# Nanobody variants against acylphosphatase

Target, acylphosphatase: MKKRLEAKVYGRVQVVMFRDFTQRNARKLGLTGFARNETDGTVWVVAEGEEEKLKLLLAKLNRGPMFARVEEVEIEWKEPSGKFRDFAIEYAN

Starting nanobody (VHH): QLQLVESGGGLVQAGGSMRLSCAASRNFTFLVVGWHRQAPGKQRELVAKIVYGELIYADSVKGRFTISRDNTKNTVYLQMNSLKVEDTAVYYCAAISFEDLKYYWGQGTQVTVSS

Co-folded model of the target and the binder:
């Protein structure tokens, strides 16, 4: 069943290739959406796809890449928008 | 609804040891499970967690604290050795259930380390 995961990732997460890590794992899992650094130091992740794959992505976000320290991941489950065709890295301005 | 209940906290002298337990109210599979702590006037911080079988520790506790779980009892443990006064905090168990994908927090247990 397709779902939408929205996640806010707290910790040492913005100078450690976190968005690249997220994109690589999401693409491998067949998920679409994006990851974006936020001005408050968090990473915002939106992912859509199969619920089981989203669970695996969530586990990856909680681990993070080698030099990240993930303190907490706030999550929300929503209905998928169907708007994404790939998993992108977005930039906040 | 799933509940997490911490136990094992209390007063301990610096250099001592203490084991915290976190019992789940029913049998379920954790996607993520771990311990956070909050000292008075400070932000809550990660202490240790298990993520899909991998163990992750905050730098401040590496080599002193060990997280483990007993799947047969639905219980997660935090073994705290070589305790320091700065380890004084309320310790919270937290988890993401694999079955319902919700985040669950315990009520917390006080750990006080005296010099």
């Amino acid at each position: 069943m397709k779902k939408r995961l929205e996640a806010k990732v707290y910790g040492r997460v913005q100078v450690v290739m976190f968005r690249d890590f997220t994109q690589r794992n999401a693409r491998k899992l067949g998920l679409t959406g994006f990851a974006r650094n936020e001005t408050d130091g968090t990473v915002w992740v939106v992912a859509e796809g199969e619920e089981e794959k989203l669970k695996l992505l969530l586990a990856k976000l909680n681990r993070g890449p080698m030099f990240a320290r993930v303190e907490e991941v706030e999550i929300e489950w929503k209905e998928p928008s169907g708007k994404f065709r790939d998993f992108a890295i977005e930039y906040a301005n | 609804q799933l509940q997490l209940v911490e136990s094992g906290g209390g007063l301990v002298q610096a250099g001592g040891s203490m084991r915290l337990s976190c019992a789940a109210s029913r049998n379920f599979t954790f996607l993520v499970v771990g311990w956070h702590r909050q000292a008075p006037g400070k932000q809550r911080e990660l202490v240790a967690k298990i993520v899909y079988g991998e163990l992750i520790y905050a730098d401040s506790v590496k080599g002193r604290f060990t997280i483990s779980r007993d799947n047969t009892k639905n219980t997660v443990y935090l073994q705290m050795n070589s305790l320091k006064v700065e380890d004084t905090a309320v310790y919270y168990c937290a988890a993401i259930s694999f079955e319902d994908l919700k985040y669950y927090w315990g009520q917390g247990t006080q750990v006080t380390v005296s010099s």

The site spans a helical stretch of the target, from Glu51 to Arg63, and a strand from Arg69 to Trp77. The binder's CDR loops mainly cover the helix, while its framework meets the strand. Numbering is sequential along each chain, with no antibody scheme applied.

All complexes here are models, and all binding outcomes are predicted rather than measured. Each mutant is built on and compared with the parent sequence, meaning the best design so far.

## Ile56Thr

Binder Ile56, in CDR2, rests against target Arg63. Ile56Thr is likely a setback and is not kept. The mutant has no reliable pose, but threonine plausibly offers too little nonpolar surface to the arginine's hydrocarbon stem.

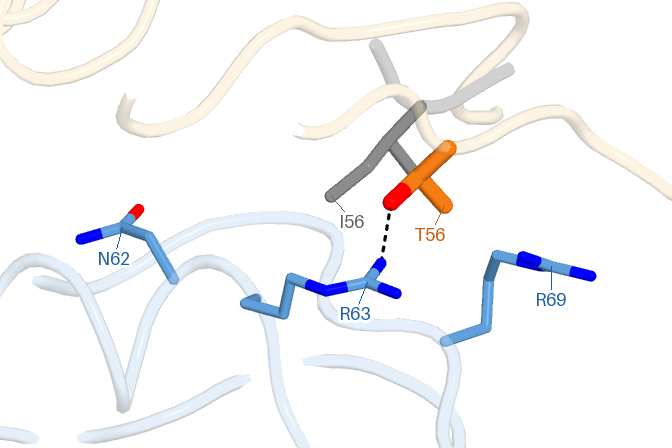
Ile56Thr, with the old side chain in gray, the new one in orange, and target Asn62, Arg63 and Arg69 in blue. Here and below, any dashes link polar atoms that lie close in one sampled model; the text counts only contacts that most of the models share.

## Ile56Leu

Here the isoleucine touching target Arg63 becomes its isomer. In predicted binding, Ile56Leu leaves the binder on par with the parent sequence, which stays in place. Leucine also lies against Arg63, suggesting that nonpolar bulk matters more than where the side chain branches.

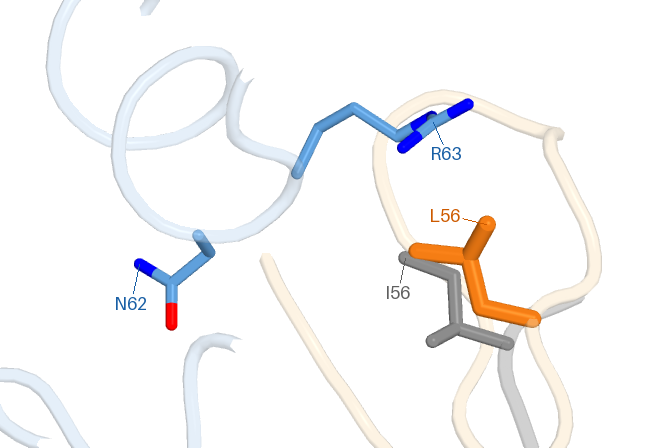
Ile56Leu beside target Asn62 and Arg63.

## Leu101Tyr

Binder Leu101, in CDR3, sits against target Glu51, Lys55 and Trp77, with a backbone hydrogen bond to Trp77. Leu101Tyr is expected to weaken binding, so leucine stays. The new contacts are uncertain, though a rigid ring may be too large for this spot.

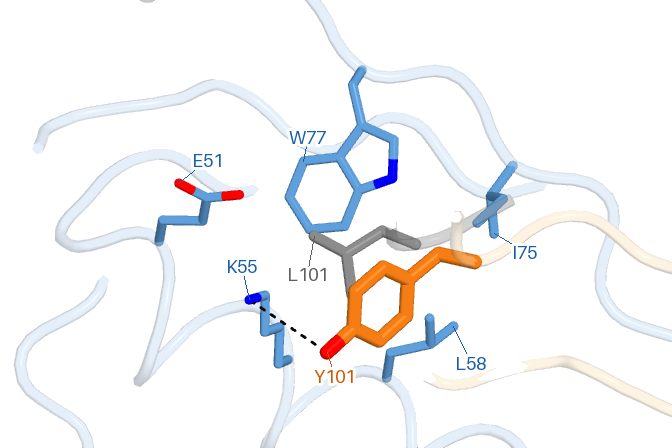
Leu101Tyr among target Glu51, Lys55, Leu58, Ile75 and Trp77.

## Val32Tyr and Phe98Tyr

Binder Val32, in CDR1, touches target Asn62. Phe98, in CDR3, lies along target Lys55 and makes a backbone hydrogen bond to it. Putting tyrosine at both is likely a step backward, and the pair is dropped. No dependable pose emerges, and this mutant alone cannot show which edit is responsible.

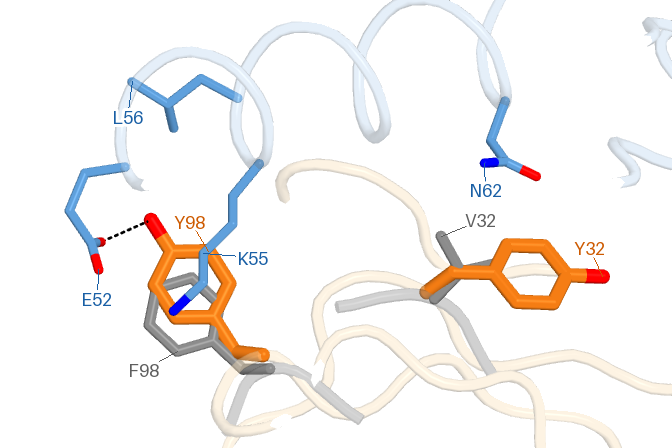
Val32Tyr and Phe98Tyr with target Glu52, Lys55, Leu56 and Asn62.

## Leu101Glu

This edit puts a negative charge where binder Leu101 meets target Glu51, Lys55 and Trp77. In modelled binding, Leu101Glu is inferior to the parent sequence. Its placement is unresolved. Glutamate could pair with Lys55, but repulsion from Glu51 and poorer packing against Trp77 may outweigh that.

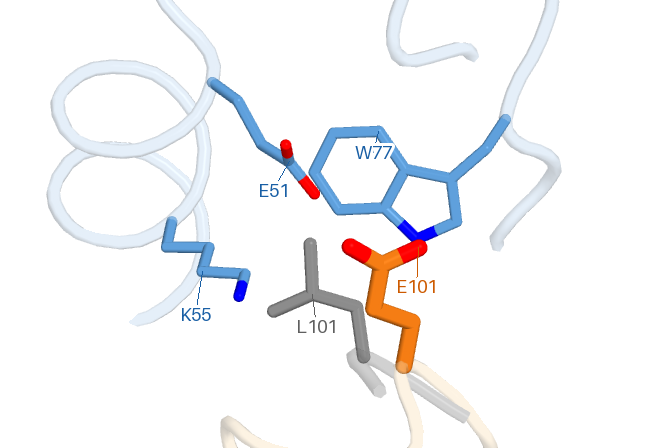
Leu101Glu near target Glu51, Lys55 and Trp77.

## Val51His and Ile96Glu

Binder Val51, in CDR2, touches target Ala59 and Asn62, while Ile96, in CDR3, touches target Leu58. Together, Val51His and Ile96Glu are expected to weaken binding, and neither is kept. The complex cannot be modelled with confidence. Both edits bring polar groups to a largely nonpolar patch, so either could be at fault.

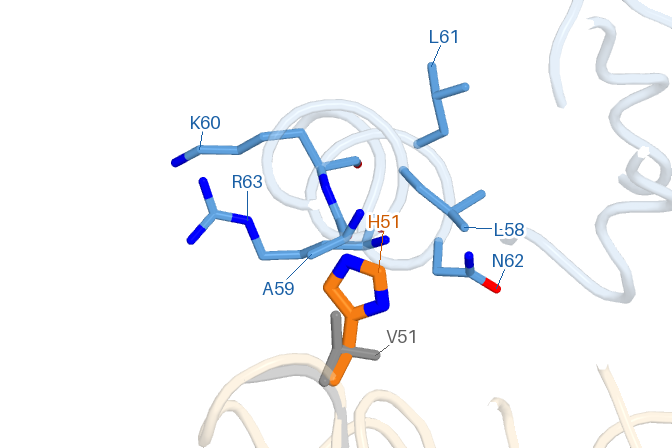
Val51His laid onto the parent sequence's pose, with target Leu58 through Arg63.

## Leu101Asp

Aspartate resembles leucine in shape but presents a carboxylate to target Glu51, Lys55 and Trp77. Leu101Asp is likely a setback, and the parent sequence stands. No trustworthy contacts are available, but with both acids faring poorly, charge seems a likelier problem than length.

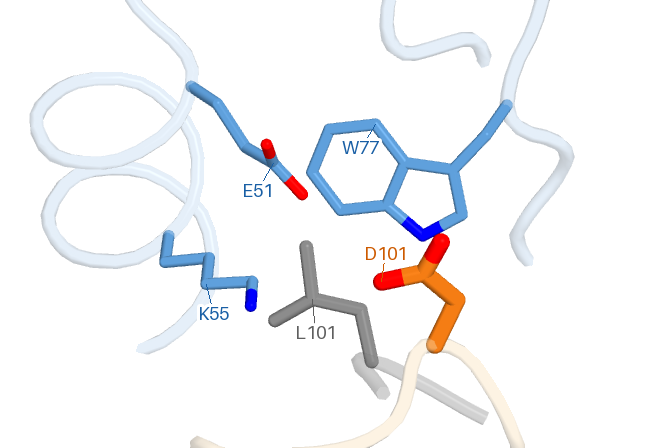
Leu101Asp with target Glu51, Lys55 and Trp77.

## Leu101Trp

The largest aromatic side chain replaces the leucine beside target Glu51, Lys55 and Trp77. For binding the target, Leu101Trp is predicted to fall short of the parent sequence. The pose is uncertain. As with tyrosine, crowding is plausible, and hydrophobicity alone appears insufficient.

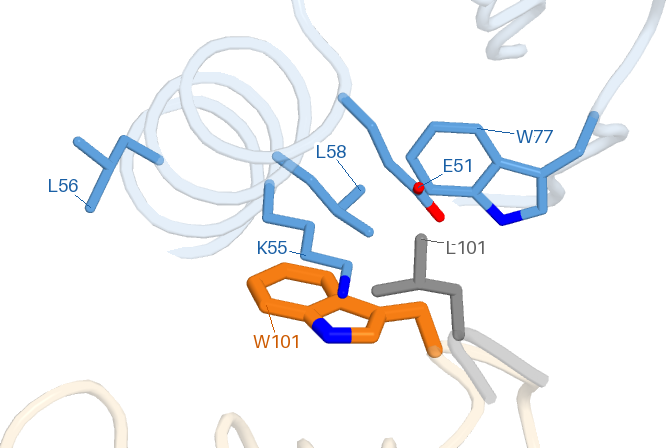
Leu101Trp among target Glu51, Lys55, Leu56, Leu58 and Trp77.

## Ile56Glu

This edit replaces binder Ile56, which leans on target Arg63, with a charge opposite to the arginine's. Ile56Glu is expected to weaken binding and is set aside. The model settles on no clear arrangement. Binder Glu54 already pairs with Arg63, so another acid may add little while sacrificing nonpolar contact.

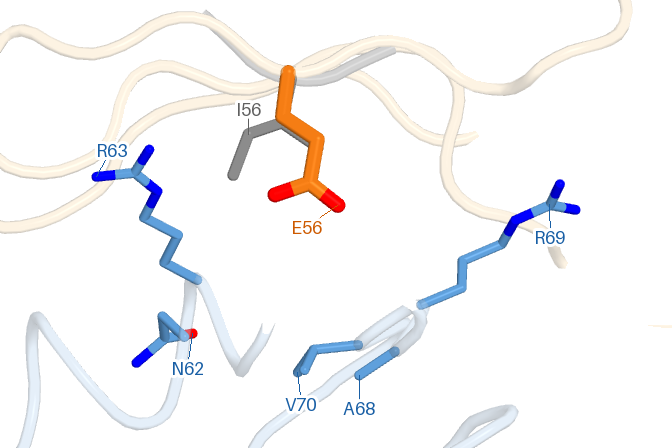
Ile56Glu near target Asn62, Arg63, Ala68, Arg69 and Val70.

## Val32Ile and Leu101Gln

Val32Ile enlarges the binder residue touching target Asn62, and Leu101Gln puts a neutral amide at the position facing target Glu51, Lys55 and Trp77. The pair is likely a loss and is not carried forward. Its contacts cannot be read reliably. A polar residue at 101 may again be unwelcome, but the two effects are not separated.

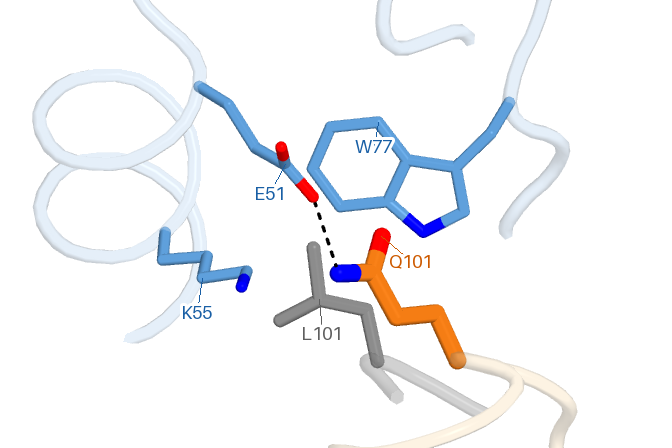
Leu101Gln beside target Glu51, Lys55 and Trp77.

## Val51Ser

Binder Val51, against target Ala59 and Asn62, becomes smaller and polar. In predicted binding, Val51Ser makes the binder inferior to the parent sequence. There is no firm pose to inspect, but serine probably cannot replace the packing of valine's methyl groups against the helix.

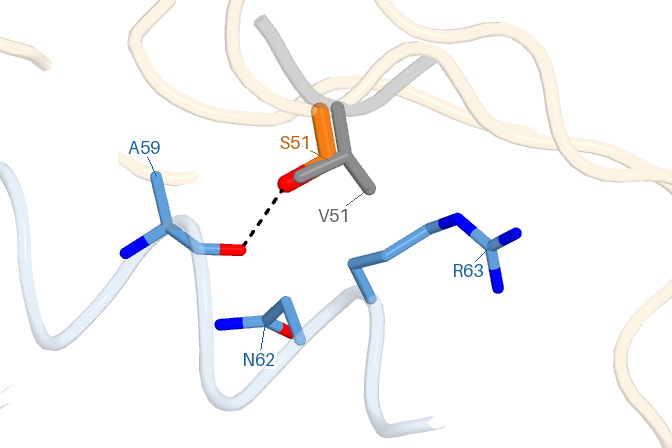
Val51Ser with target Ala59, Asn62 and Arg63.

## Phe98Tyr

This single edit adds a hydroxyl to the CDR3 ring lying along target Lys55. Phe98Tyr is expected to improve binding, and the mutant becomes the parent sequence. Tyrosine preserves the packing and backbone hydrogen bond with Lys55 and adds a hydrogen bond to target Glu52, the probable source of the gain. This also points to Val32Tyr as the liability in the earlier pair.

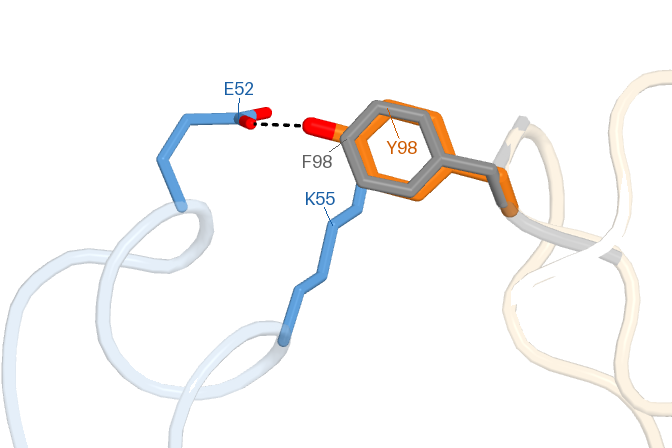
Phe98Tyr beside target Glu52 and Lys55.

## Lys49Leu

Binder Lys49, in CDR2, donates hydrogen bonds to the backbone of target Asn62 and Val70. Lys49Leu is likely a major setback, so lysine stays. The mutant cannot be placed confidently. Leucine's side chain has no hydrogen bond donor, so the edit presumably removes an anchor that holds both helix and strand.

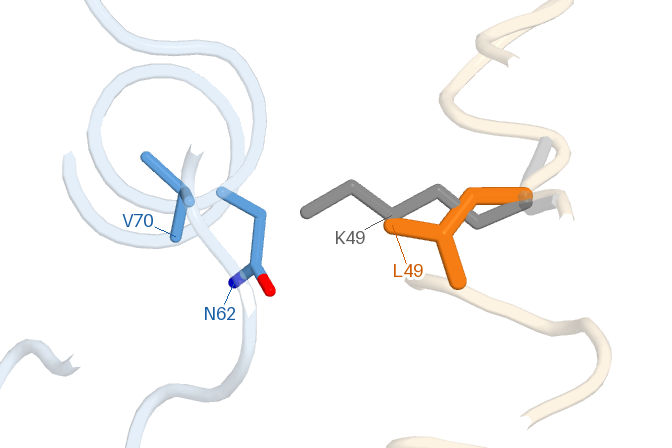
Lys49Leu laid onto the parent sequence's pose, with target Asn62 and Val70.

## Tyr52Phe

Binder Tyr52, in CDR2, touches target Leu56 and Ala59. In modelled binding, Tyr52Phe is on par with the parent sequence, and it is not adopted. Phenylalanine touches the same residues, suggesting that the hydroxyl contributes little.

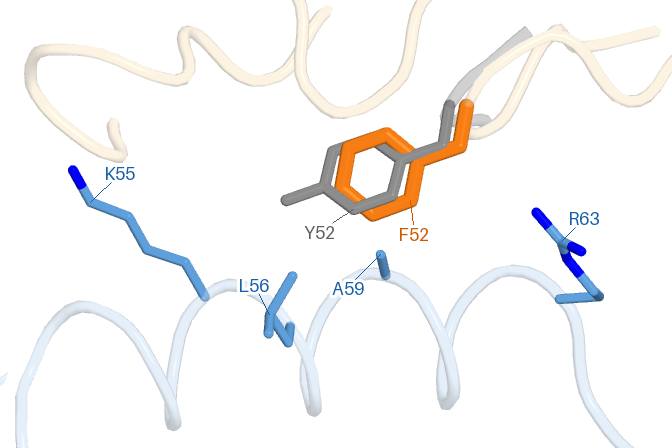
Tyr52Phe near target Lys55, Leu56, Ala59 and Arg63.

## Leu31Ile

In the parent sequence, Leu31 of CDR1 rests on target Lys55 and Leu58. Leu31Ile is expected to improve binding and is carried forward. In this model isoleucine contacts target Lys55 and Ala59. Branching nearer the backbone may fit the helix better, though the contacts alone do not establish why.

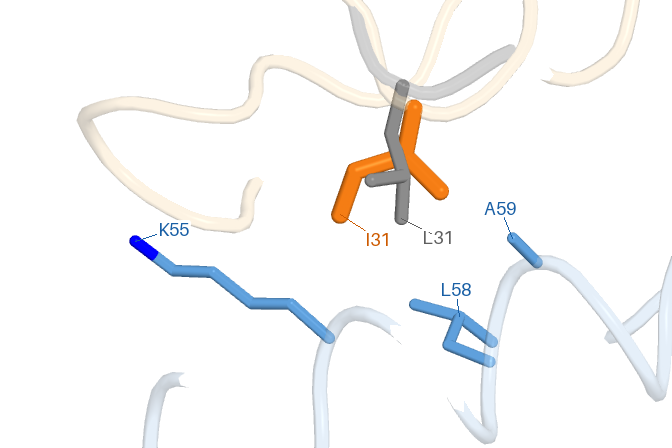
Leu31Ile with target Lys55, Leu58 and Ala59.

## Tyr103Ser

Binder Tyr103, in CDR3, only grazes target Glu72 and Val73. Tyr103Ser is likely an improvement and joins the parent sequence. Serine makes marginal contact with target Ile75, and elsewhere binder Tyr52 loses touch with target Leu56. These changes do not explain the gain.

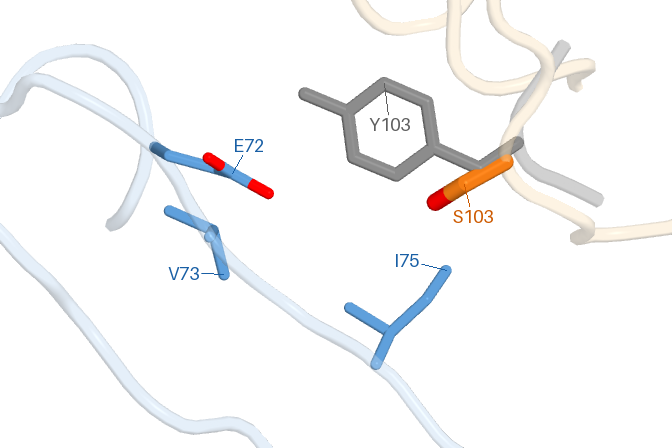
Tyr103Ser near target Glu72, Val73 and Ile75.

## Tyr52Glu and Leu101Val

Binder Tyr52 now touches only target Ala59, while Leu101 still meets target Glu51, Lys55 and Trp77. In predicted binding, Tyr52Glu with Leu101Val is superior to the parent sequence, and both edits are kept.

The binder's new Glu52 lies against target Ala59 and Lys60, forming a salt bridge with the lysine. Val101 gives up target Glu51 but retains Lys55 and Trp77, including the backbone hydrogen bond. Elsewhere, binder Val51 gains contact with target Arg63, and binder Trp105 loses contact with target Glu72. The salt bridge is a plausible reason for the gain, but neither edit is tested alone.

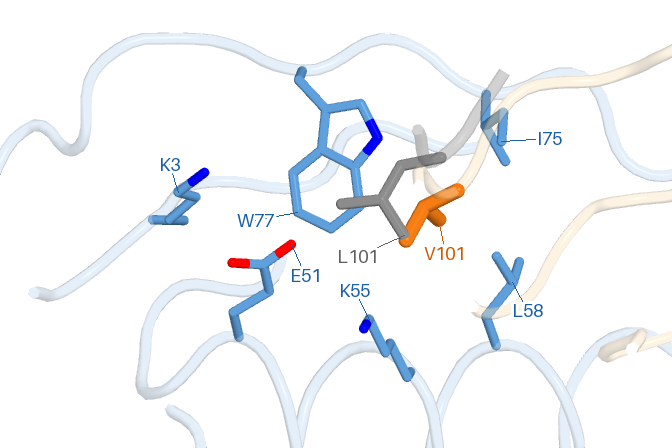
Leu101Val among target Lys3, Glu51, Lys55, Leu58, Ile75 and Trp77.

## Val33Pro and Tyr98Leu

Binder Val33, in CDR1, has no consistent target contact, whereas Tyr98 engages target Glu52 and Lys55. Val33Pro with Tyr98Leu is expected to weaken binding greatly, and the pair is dropped.

Leu98 keeps the Lys55 contacts but loses the hydrogen bond to target Glu52. Binder Ile31 also comes away from target Leu58 and Ala59, and binder Val51 from Ala59. Proline may distort CDR1 and compound the lost hydrogen bond, though each edit's share is unknown.

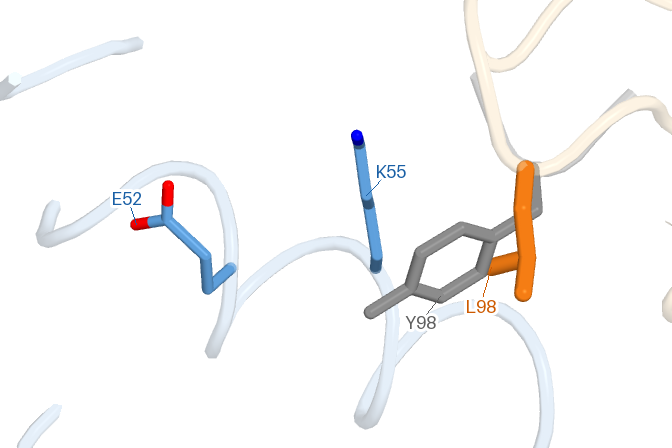
Tyr98Leu beside target Glu52 and Lys55.

## The resulting design

The best design combines Leu31Ile, Tyr52Glu, Phe98Tyr, Leu101Val and Tyr103Ser. It is predicted to bind far better than the start, with a confidently modelled interface.

Final sequence: QLQLVESGGGLVQAGGSMRLSCAASRNFTFIVVGWHRQAPGKQRELVAKIVEGELIYADSVKGRFTISRDNTKNTVYLQMNSLKVEDTAVYYCAAISYEDVKSYWGQGTQVTVSS

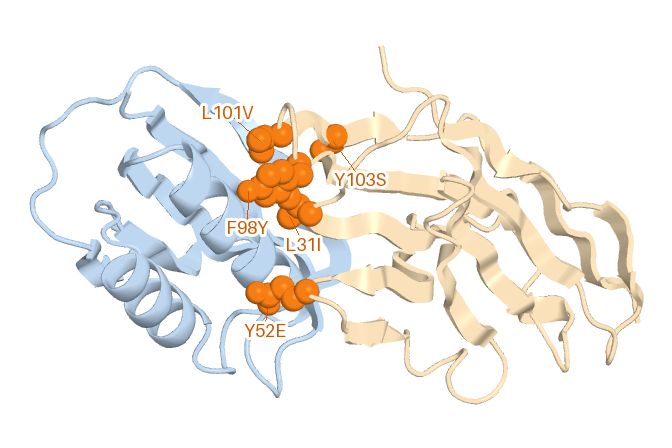
The whole final complex, with the target in pale blue, the binder in pale orange, and side chains that differ from the start as orange spheres.

## What this target wants from a binder

The predictions favor aliphatic side chains along the target helix. Binder Ile31, Val32, Val51 and Ile96 cover the surface around target Leu58, Ala59 and Asn62, and isoleucine or leucine at binder position 56 rests on target Arg63. Position 101 suits leucine or valine against target Lys55 and Trp77.

Polar groups are favored where they have a definite partner. Binder Lys49 bonds to the target backbone at Asn62 and Val70, and Tyr98 reaches target Glu52. Glutamate at binder position 52, favored in combination with Val101, pairs with target Lys60. Position 103 does better with serine than tyrosine, for unclear reasons.

The models also retain contacts that no edit tests. Binder His36 and Leu46 form hydrogen bonds with target Glu71, while binder Arg44, Glu54 and Asp59 form salt bridges with target Glu72, Arg63 and Arg69, respectively.

On the binder, the predictions disfavor acids or large aromatics at 101, threonine or glutamate at 56, serine at 51 and probably tyrosine at 32. They weigh most heavily against Lys49Leu and against Val33Pro combined with Tyr98Leu.